Substitutions in a minibinder against a Klebsiella phage terminase

The target is the putative phage terminase large subunit from Klebsiella pneumoniae.

Target sequence: MAKKTLTRAERNILWCERNIYIPEGKFVGQPLKMAEFMKDDFRAIFDNKHGTRRAIISRGRKNAKTVETAMLMLLYLVGPEAAPNSQLYSAARSRDQAAILFNLASKMCRMNPVLMQYVAIKDSAKEIHCPELGSYYRALSAEATTAYGFSPRFVAHDELGQVRGRETRFMKRWKPPPLHRITLFR

Starting binder: MEVEILEEYRAKNGNLMATLRVREEGREISKDEAFLEVLEKYKTPPKLGPYKNKKGDWIAIVLLEKSQ

Predicted starting complex, target first:
Amino acid sequence: MAKKTLTRAERNILWCERNIYIPEGKFVGQPLKMAEFMKDDFRAIFDNKHGTRRAIISRGRKNAKTVETAMLMLLYLVGPEAAPNSQLYSAARSRDQAAILFNLASKMCRMNPVLMQYVAIKDSAKEIHCPELGSYYRALSAEATTAYGFSPRFVAHDELGQVRGRETRFMKRWKPPPLHRITLFR
Amino acid sequence: MEVEILEEYRAKNGNLMATLRVREEGREISKDEAFLEVLEKYKTPPKLGPYKNKKGDWIAIVLLEKSQ
């Protein structure tokens, strides 16, 4: 490969395609080839000159949005976006919905023996840890009522967990389509 | 730009890994620069990182040799 500059998005895309395998479906176990809309999302998130604090993932089928969100989480847990002592979360309305992203990310880790050298998956707690960095991901639900008030580095909101009527006042005034929303902290 | 092997070790699954430090004398390099240098030298992106450790060094881990 010739020596040249990679943008932040290009670096992150390369890492994902080299480290992530398709976690479910008829192509399970094959290296994940990012769809062009996912690459566009990465470019919008990571190559934004003003810095991205919130990203809305609105394209693709529901499963594809969840796969993309899991890739982003792993980038911040172990990949090129990782930083020591990071706290990462996903949030959903129910325990079952919170488990969807966790299960997908866990499958991605388990399908990569090299990643498994550096992560510890705690199934009952719905957590994935990177002990080398002192970082972890935790799936949260409204039923668990935890973690709000921490200063996390990454938070992913399930589209169903975000579209809760009366408790999401700005969502009442704005009628957006169902979305995955990612909040990135410094 | 310099890539120093801080440690070579065999993981429990038999994979040979290396912990790398990436630096350039007299200049603070970026995360992107560290990533690219590892990619160019080892022909594969880091498996973990790069990240800044407590000393401010860029650290990355690469797979040197897959176990059978």
């Amino acid at each position: 490969m010739a020596k040249k500059t990679l943008t932040r998005a290009e670096r992150n895309i390369l890492w994902c395609e080299r480290n992530i395998y398709i976690p479910e479906g008829k192509f399970v176990g094959q290296p994940l080839k990012m769809a062009e809309f996912m690459k566009d999302d990465f470019r919008a998130i990571f190559d934004n000159k003003h810095g991205t604090r919130r990203a809305i993932i609105s394209r693709g089928r529901k499963n594809a949005k969840t796969v993309e969100t899991a890739m982003l989480m792993l980038l911040y847990l172990v990949g090129p976006e990782a930083a020591p002592n990071s706290q990462l979360y996903s949030a959903a309305r129910s325990r079952d919905q919170a488990a969807i992203l966790f299960n997908l990310a866990s499958k991605m880790c388990r399908m990569n023996p090299v990643l498994m050298q550096y992560v510890a998956i705690k199934d009952s707690a719905k957590e994935i840890h990177c002990p080398e960095l002192g970082s972890y991901y935790r799936a949260l639900s409204a039923e668990a009522t935890t973690a709000y008030g921490f200063s996390p580095r990454f938070v992913a909101h399930d589209e169903l967990g975000q579209v809760r009527g009366r408790e999401t006042r700005f969502m009442k005034r704005w009628k957006p389509p169902p979305l995955h929303r990612i909040t990135l902290f410094r | 730009m310099e890539v120093e092997i801080l440690e070579e070790y065999r993981a429990k699954n038999g994979n040979l890994m290396a912990t790398l430090r990436v630096r350039e004398e007299g200049r603070e390099i970026s995360k992107d620069e560290a990533f690219l240098e590892v990619l160019e030298k080892y022909k594969t992106p880091p498996k973990l990182g790069p990240y800044k450790n407590k000393k401010g060094d860029w650290i990355a881990i690469v797979l040197l040799e897959k176990s059978q």

All structures and binding effects here come from computation, not from experiment.

What happens when the starting binder, the first baseline, receives the loop substitution P46->I?

Prediction: The mutant underperforms by a wide margin in silico. The backbone of P46 hydrogen bonds to target W15, whereas with isoleucine the binder cannot be placed reliably. Proline's ring may hold the loop in a shape that suits the target.

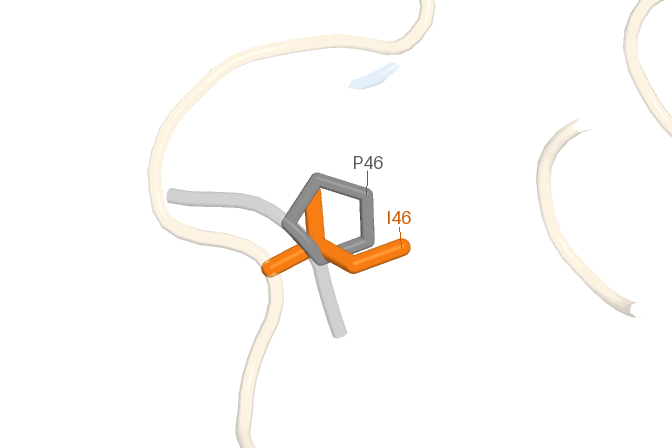
P46->I is shown with the old side chain gray and the new one orange; target residues, blue in close-ups, are too distant to appear here. Only one of the repeated predictions is pictured each time, with dashes for its possible hydrogen bonds; the text follows the consensus of the predictions, so the two can differ.

How does a smaller residue at the same position, P46->A, fare?

Prediction: Predicted binding is reduced. Alanine keeps the backbone bond to target W15, but binder G49 loses its backbone bond to target V78. Both replacements are consistent with proline organizing the surrounding loop.

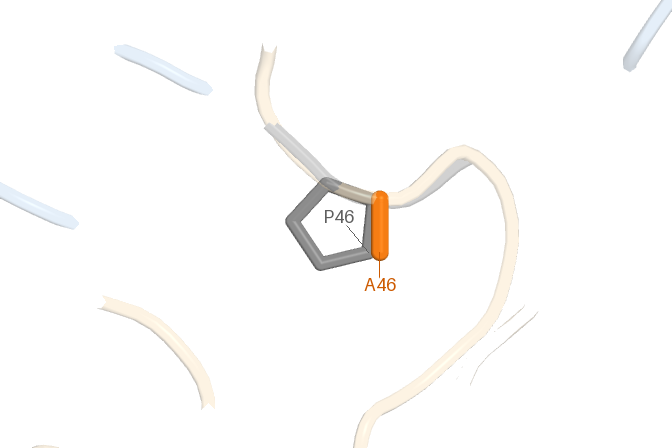
P46->A is shown with no target residue near enough to draw.

What does A11->M do in the binder's first strand?

Prediction: Predicted binding is greatly reduced. Alanine rests against target Q117, and methionine yields no dependable complex. There may be room here for only a short side chain.

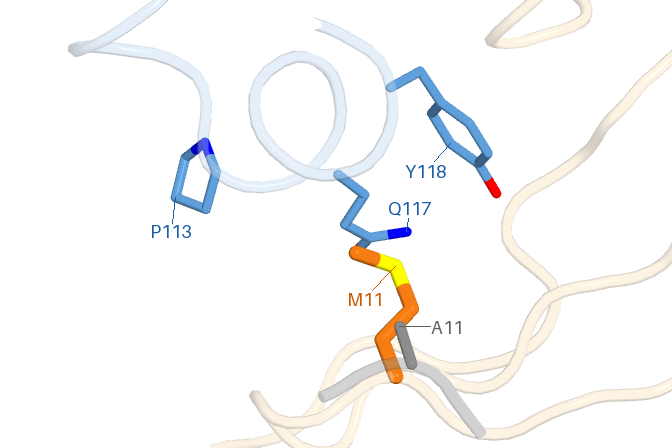
A11->M is laid onto the baseline's pose beside target P113, Q117 and Y118.

What is the effect of L63->I in the binder's fourth strand?

Prediction: The mutant falls far below the baseline in silico. Leucine only grazes target V114, yet isoleucine leaves the binding arrangement uncertain. So slight a contact does not explain the loss.

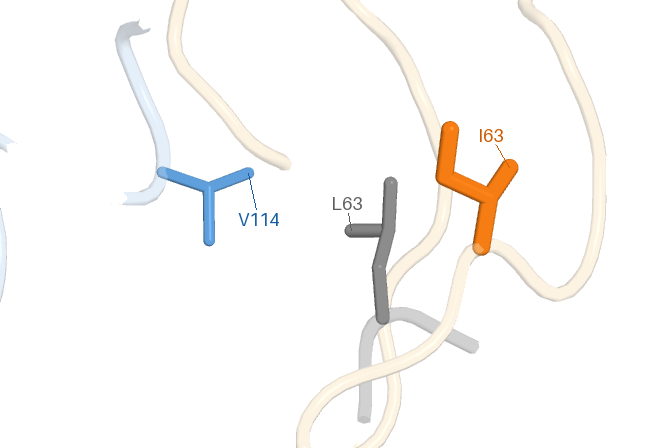
L63->I appears next to target V114.

How does M17->K, in the binder's second strand, compare with the baseline?

Prediction: Modelled binding is sharply reduced. Methionine lies against target V114 and Y118, and the lysine mutant has no trustworthy placement. Burying a charge on this hydrophobic patch is probably costly.

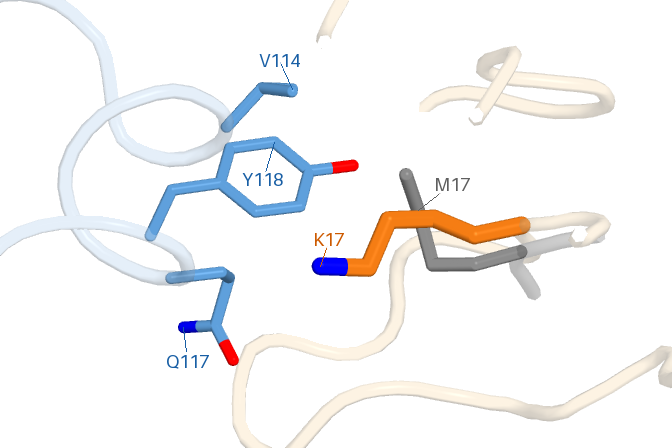
M17->K is drawn with target V114, Q117 and Y118.

What follows from the binder loop substitution P50->L?

Prediction: It underperforms heavily in silico. Proline just brushes target P80 and A82, and no reliable complex emerges with leucine. These light contacts explain little, though the loop may depend on proline's rigidity.

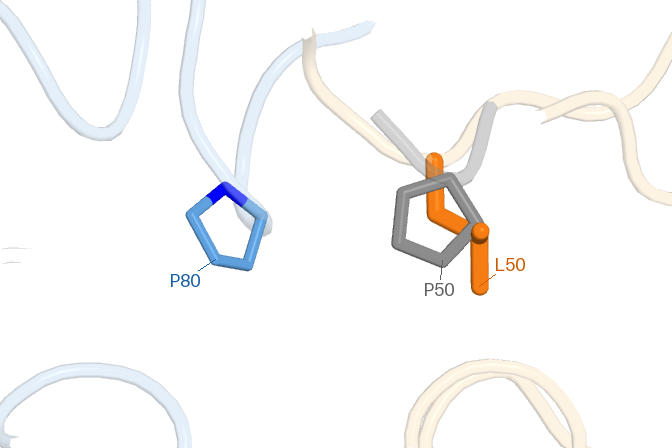
P50->L is seen beside target P80.

How does the binder respond to N13->D, in the loop between its first two strands?

Prediction: Expected binding is much reduced. Asparagine hydrogen bonds to target Q117, while aspartate sits against target P113 instead, and binder N15 also loses its bond to Q117. Aspartate's side chain cannot donate a hydrogen bond, which may undo this network of amides.

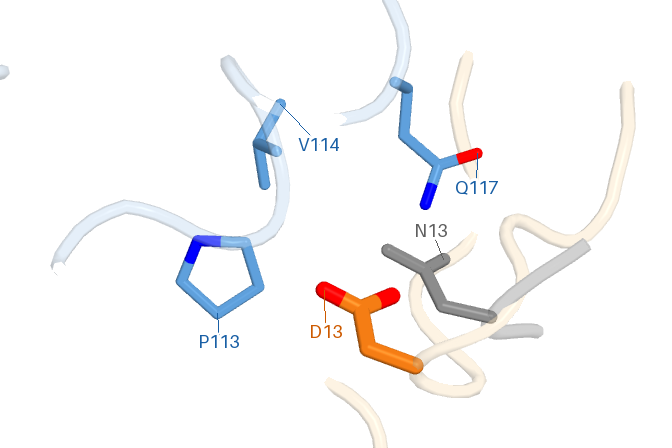
N13->D is shown with target P113, V114 and Q117.

What does T44->D do in the loop after the binder's helix?

Prediction: The mutant far outperforms the baseline in silico. Threonine hardly reaches target R18, but aspartate forms a salt bridge with it. Pairing these opposite charges probably accounts for the gain, and T44->D is carried forward in the new baseline.

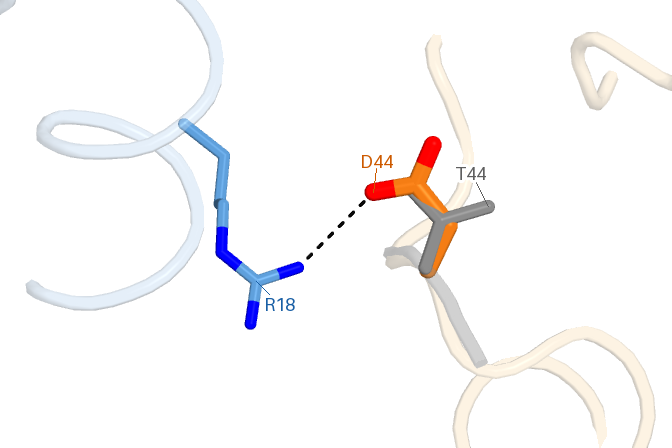
T44->D appears beside target R18.

With D44 in place, what comes of the binder loop substitution G49->I?

Prediction: Predicted binding drops steeply. Glycine makes a backbone-to-backbone hydrogen bond with target V78, and isoleucine gives no credible bound arrangement. A branched side chain may block that close approach or forbid a bend that glycine allows.

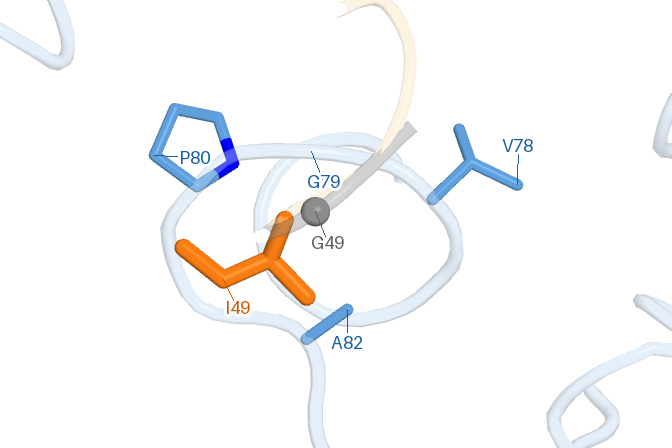
G49->I is drawn among target V78, G79, P80 and A82.

How does L48->N, one position earlier in that loop, fare?

Prediction: It underperforms severely in silico. Leucine nestles against target V78, Y118 and E132, while the asparagine mutant cannot be positioned with confidence. A polar amide is probably a poor replacement for leucine's hydrophobic surface.

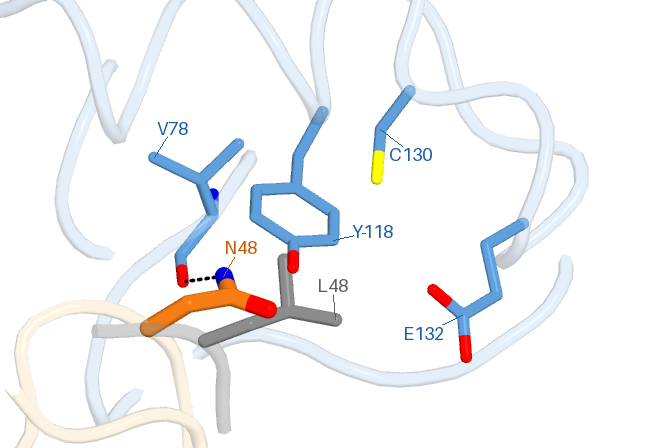
L48->N is shown with target V78, Y118, C130 and E132.

What results from K31->R/S67->A, in the binder's helix and near its C terminus, respectively?

Prediction: Predicted binding is improved, and both substitutions join the baseline. Arginine keeps lysine's hydrogen bonds to the backbone of target P80 and A82 and lies against target R11 and P80, despite the nearby positive charges of target R11 and R153. Binder E40 and P50 gain contact with target K3 and P80, respectively, while binder Y51 loses its hydrogen bond to target E132. Position 67 has no lasting target contact before or after. That makes arginine the likelier cause, but neither substitution is tested alone.

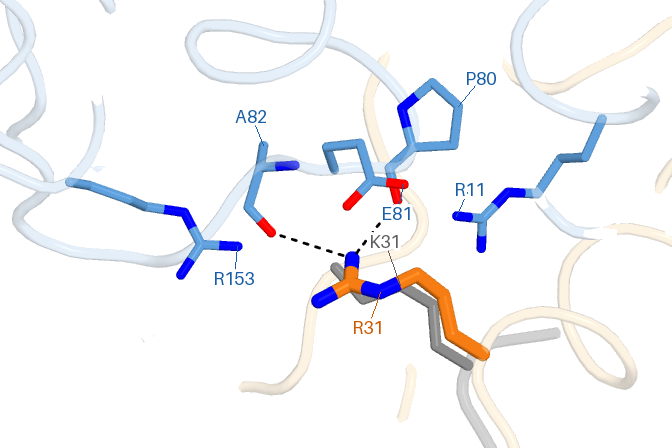
K31->R is drawn with target R11, P80, E81, A82 and R153.

What is the effect of E40->Y in the binder's helix?

Prediction: Predicted binding is essentially unchanged, so the baseline keeps E40. Glutamate forms a salt bridge with target K3, whereas tyrosine lies along target K3 and K4 and hydrogen bonds to the K4 backbone. The new interactions seem roughly to offset the lost charge pair.

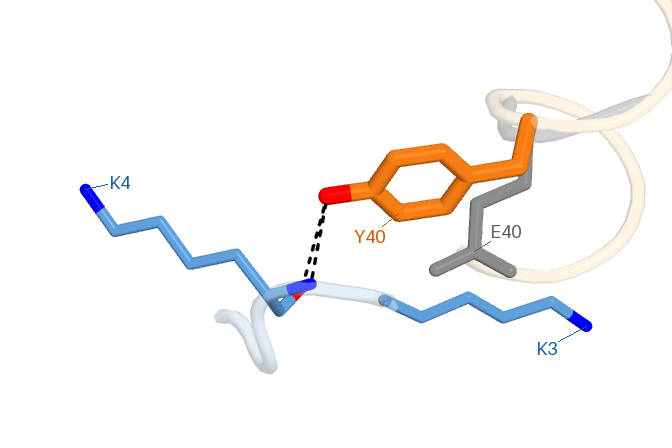
E40->Y appears with target K3 and K4.

How does D32->T, in the same helix, compare?

Prediction: It outperforms the baseline in silico and is carried forward. Aspartate's salt bridge to target R11 gives way to a hydrogen bond, and threonine fits against both target L6 and R11. Binder L36 gains contact with target T5, while binder E40 loses its packing against target K3. Threonine's hydroxyl and methyl groups may suit this partly polar, partly hydrophobic spot better than a charge does.

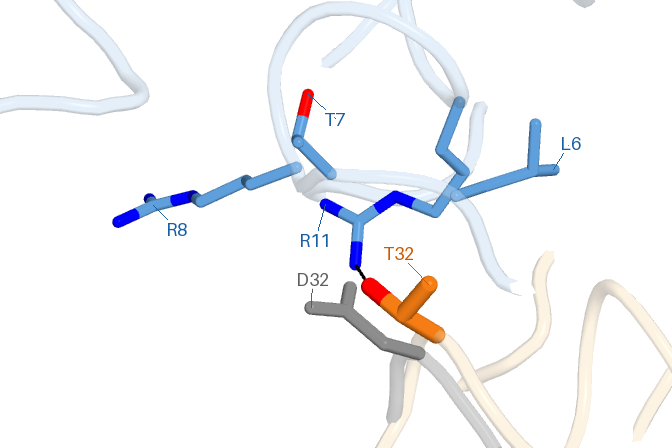
D32->T is shown near target L6, T7, R8 and R11.

What happens when the binder's helix receives R31->M?

Prediction: Computed binding is greatly reduced. Arginine touches target R11, P80 and E81 and hydrogen bonds to the backbone of target P80 and A82, while methionine gives no reliable complex. It removes the charge repulsion but cannot donate side-chain hydrogen bonds as lysine and arginine do, which suggests that those bonds matter more.

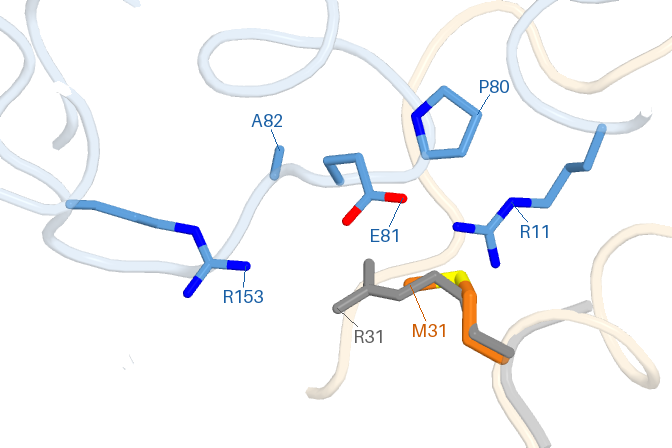
R31->M is seen among target R11, P80, E81, A82 and R153.

What does L36->G do in the middle of the binder's helix?

Prediction: The mutant strongly underperforms in silico. Leucine rests on target T5 and L6, and glycine makes no consistent contact. Binder R31 also loses its packing against target P80 and E81, as does binder T32 against target R11. Removing the side chain may unseat the helix, and glycine's flexibility could loosen it further.

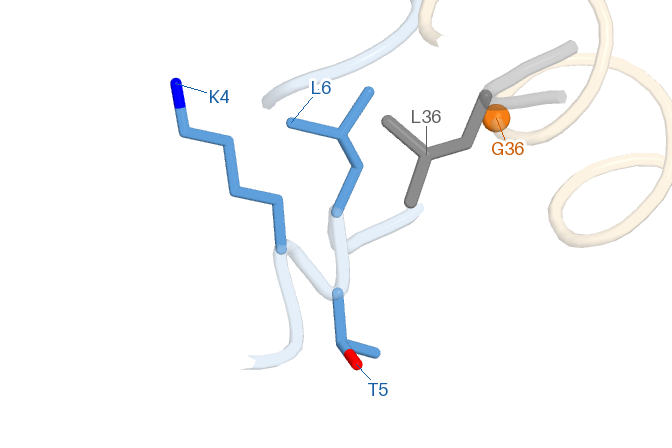
L36->G is drawn with target K4, T5 and L6.

How does T32->Q/L36->W, with both substitutions in the binder's helix, fare?

Prediction: Predicted binding is much reduced. Glutamine retains threonine's interactions with target R11 and trades packing against target L6 for hydrogen bonds to the L6 and T7 backbone. Tryptophan extends leucine's reach from target T5 and L6 to K3 and K4. However, binder R31 no longer lies against target P80 and E81, and binder F35 loses target L6. The added bulk may shift the helix, though neither substitution can be blamed individually.

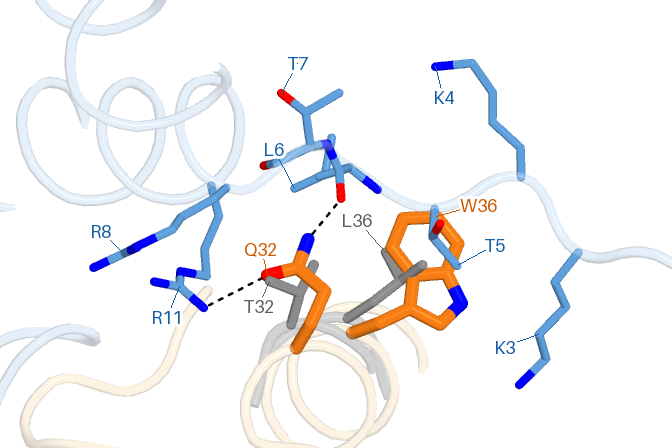
T32->Q/L36->W is shown with target K3 through R8 and R11.

The best design overall carries K31->R/D32->T/T44->D/S67->A. It far outperforms the starting binder in silico, and its interface is predicted with confidence.

Final binder: MEVEILEEYRAKNGNLMATLRVREEGREISRTEAFLEVLEKYKDPPKLGPYKNKKGDWIAIVLLEKAQ

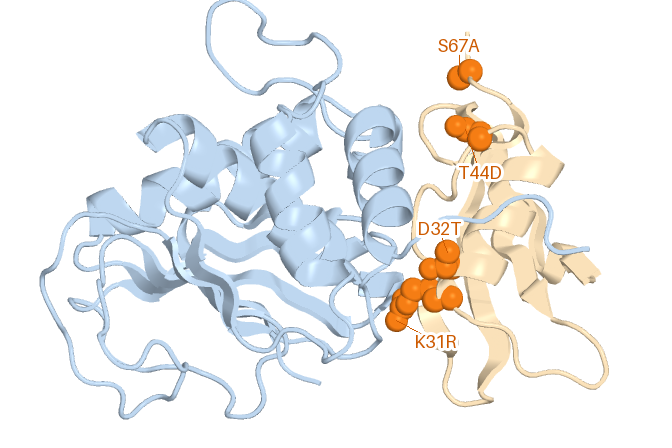
The whole final complex is shown with the target pale blue, the binder pale orange and side chains that differ from the start as orange spheres.

Against this target, the predictions favor a binder loop that keeps P46, G49 and P50, probably for their backbone shapes, and a hydrophobic L48 against target Y118. They strongly favor aspartate at binder position 44. Its salt bridge to target R18 appears when it is introduced, although it is not among the final model's main contacts.

In the binder's helix, the predictions favor a long hydrogen-bond donor such as arginine at 31 for the backbone of target P80 and A82, a compact threonine at 32 for target L6 and R11, and leucine at 36 for target T5 and L6. Binder F35, never varied, spreads across target L6, R11, L14, W15 and P80. In and between the binder's strands, they favor a small A11 and a neutral amide at N13 beside target Q117, a hydrophobic M17 against target Y118, and leucine retained at 63.

The predictions disfavor charge at binder positions 13 and 17, polarity at 48, bulk at 11 and 49, loss of the donor at 31, glycine at 36, and enlarging 32 and 36 together. New contacts offer no assurance of better predicted binding when neighboring ones are lost in exchange.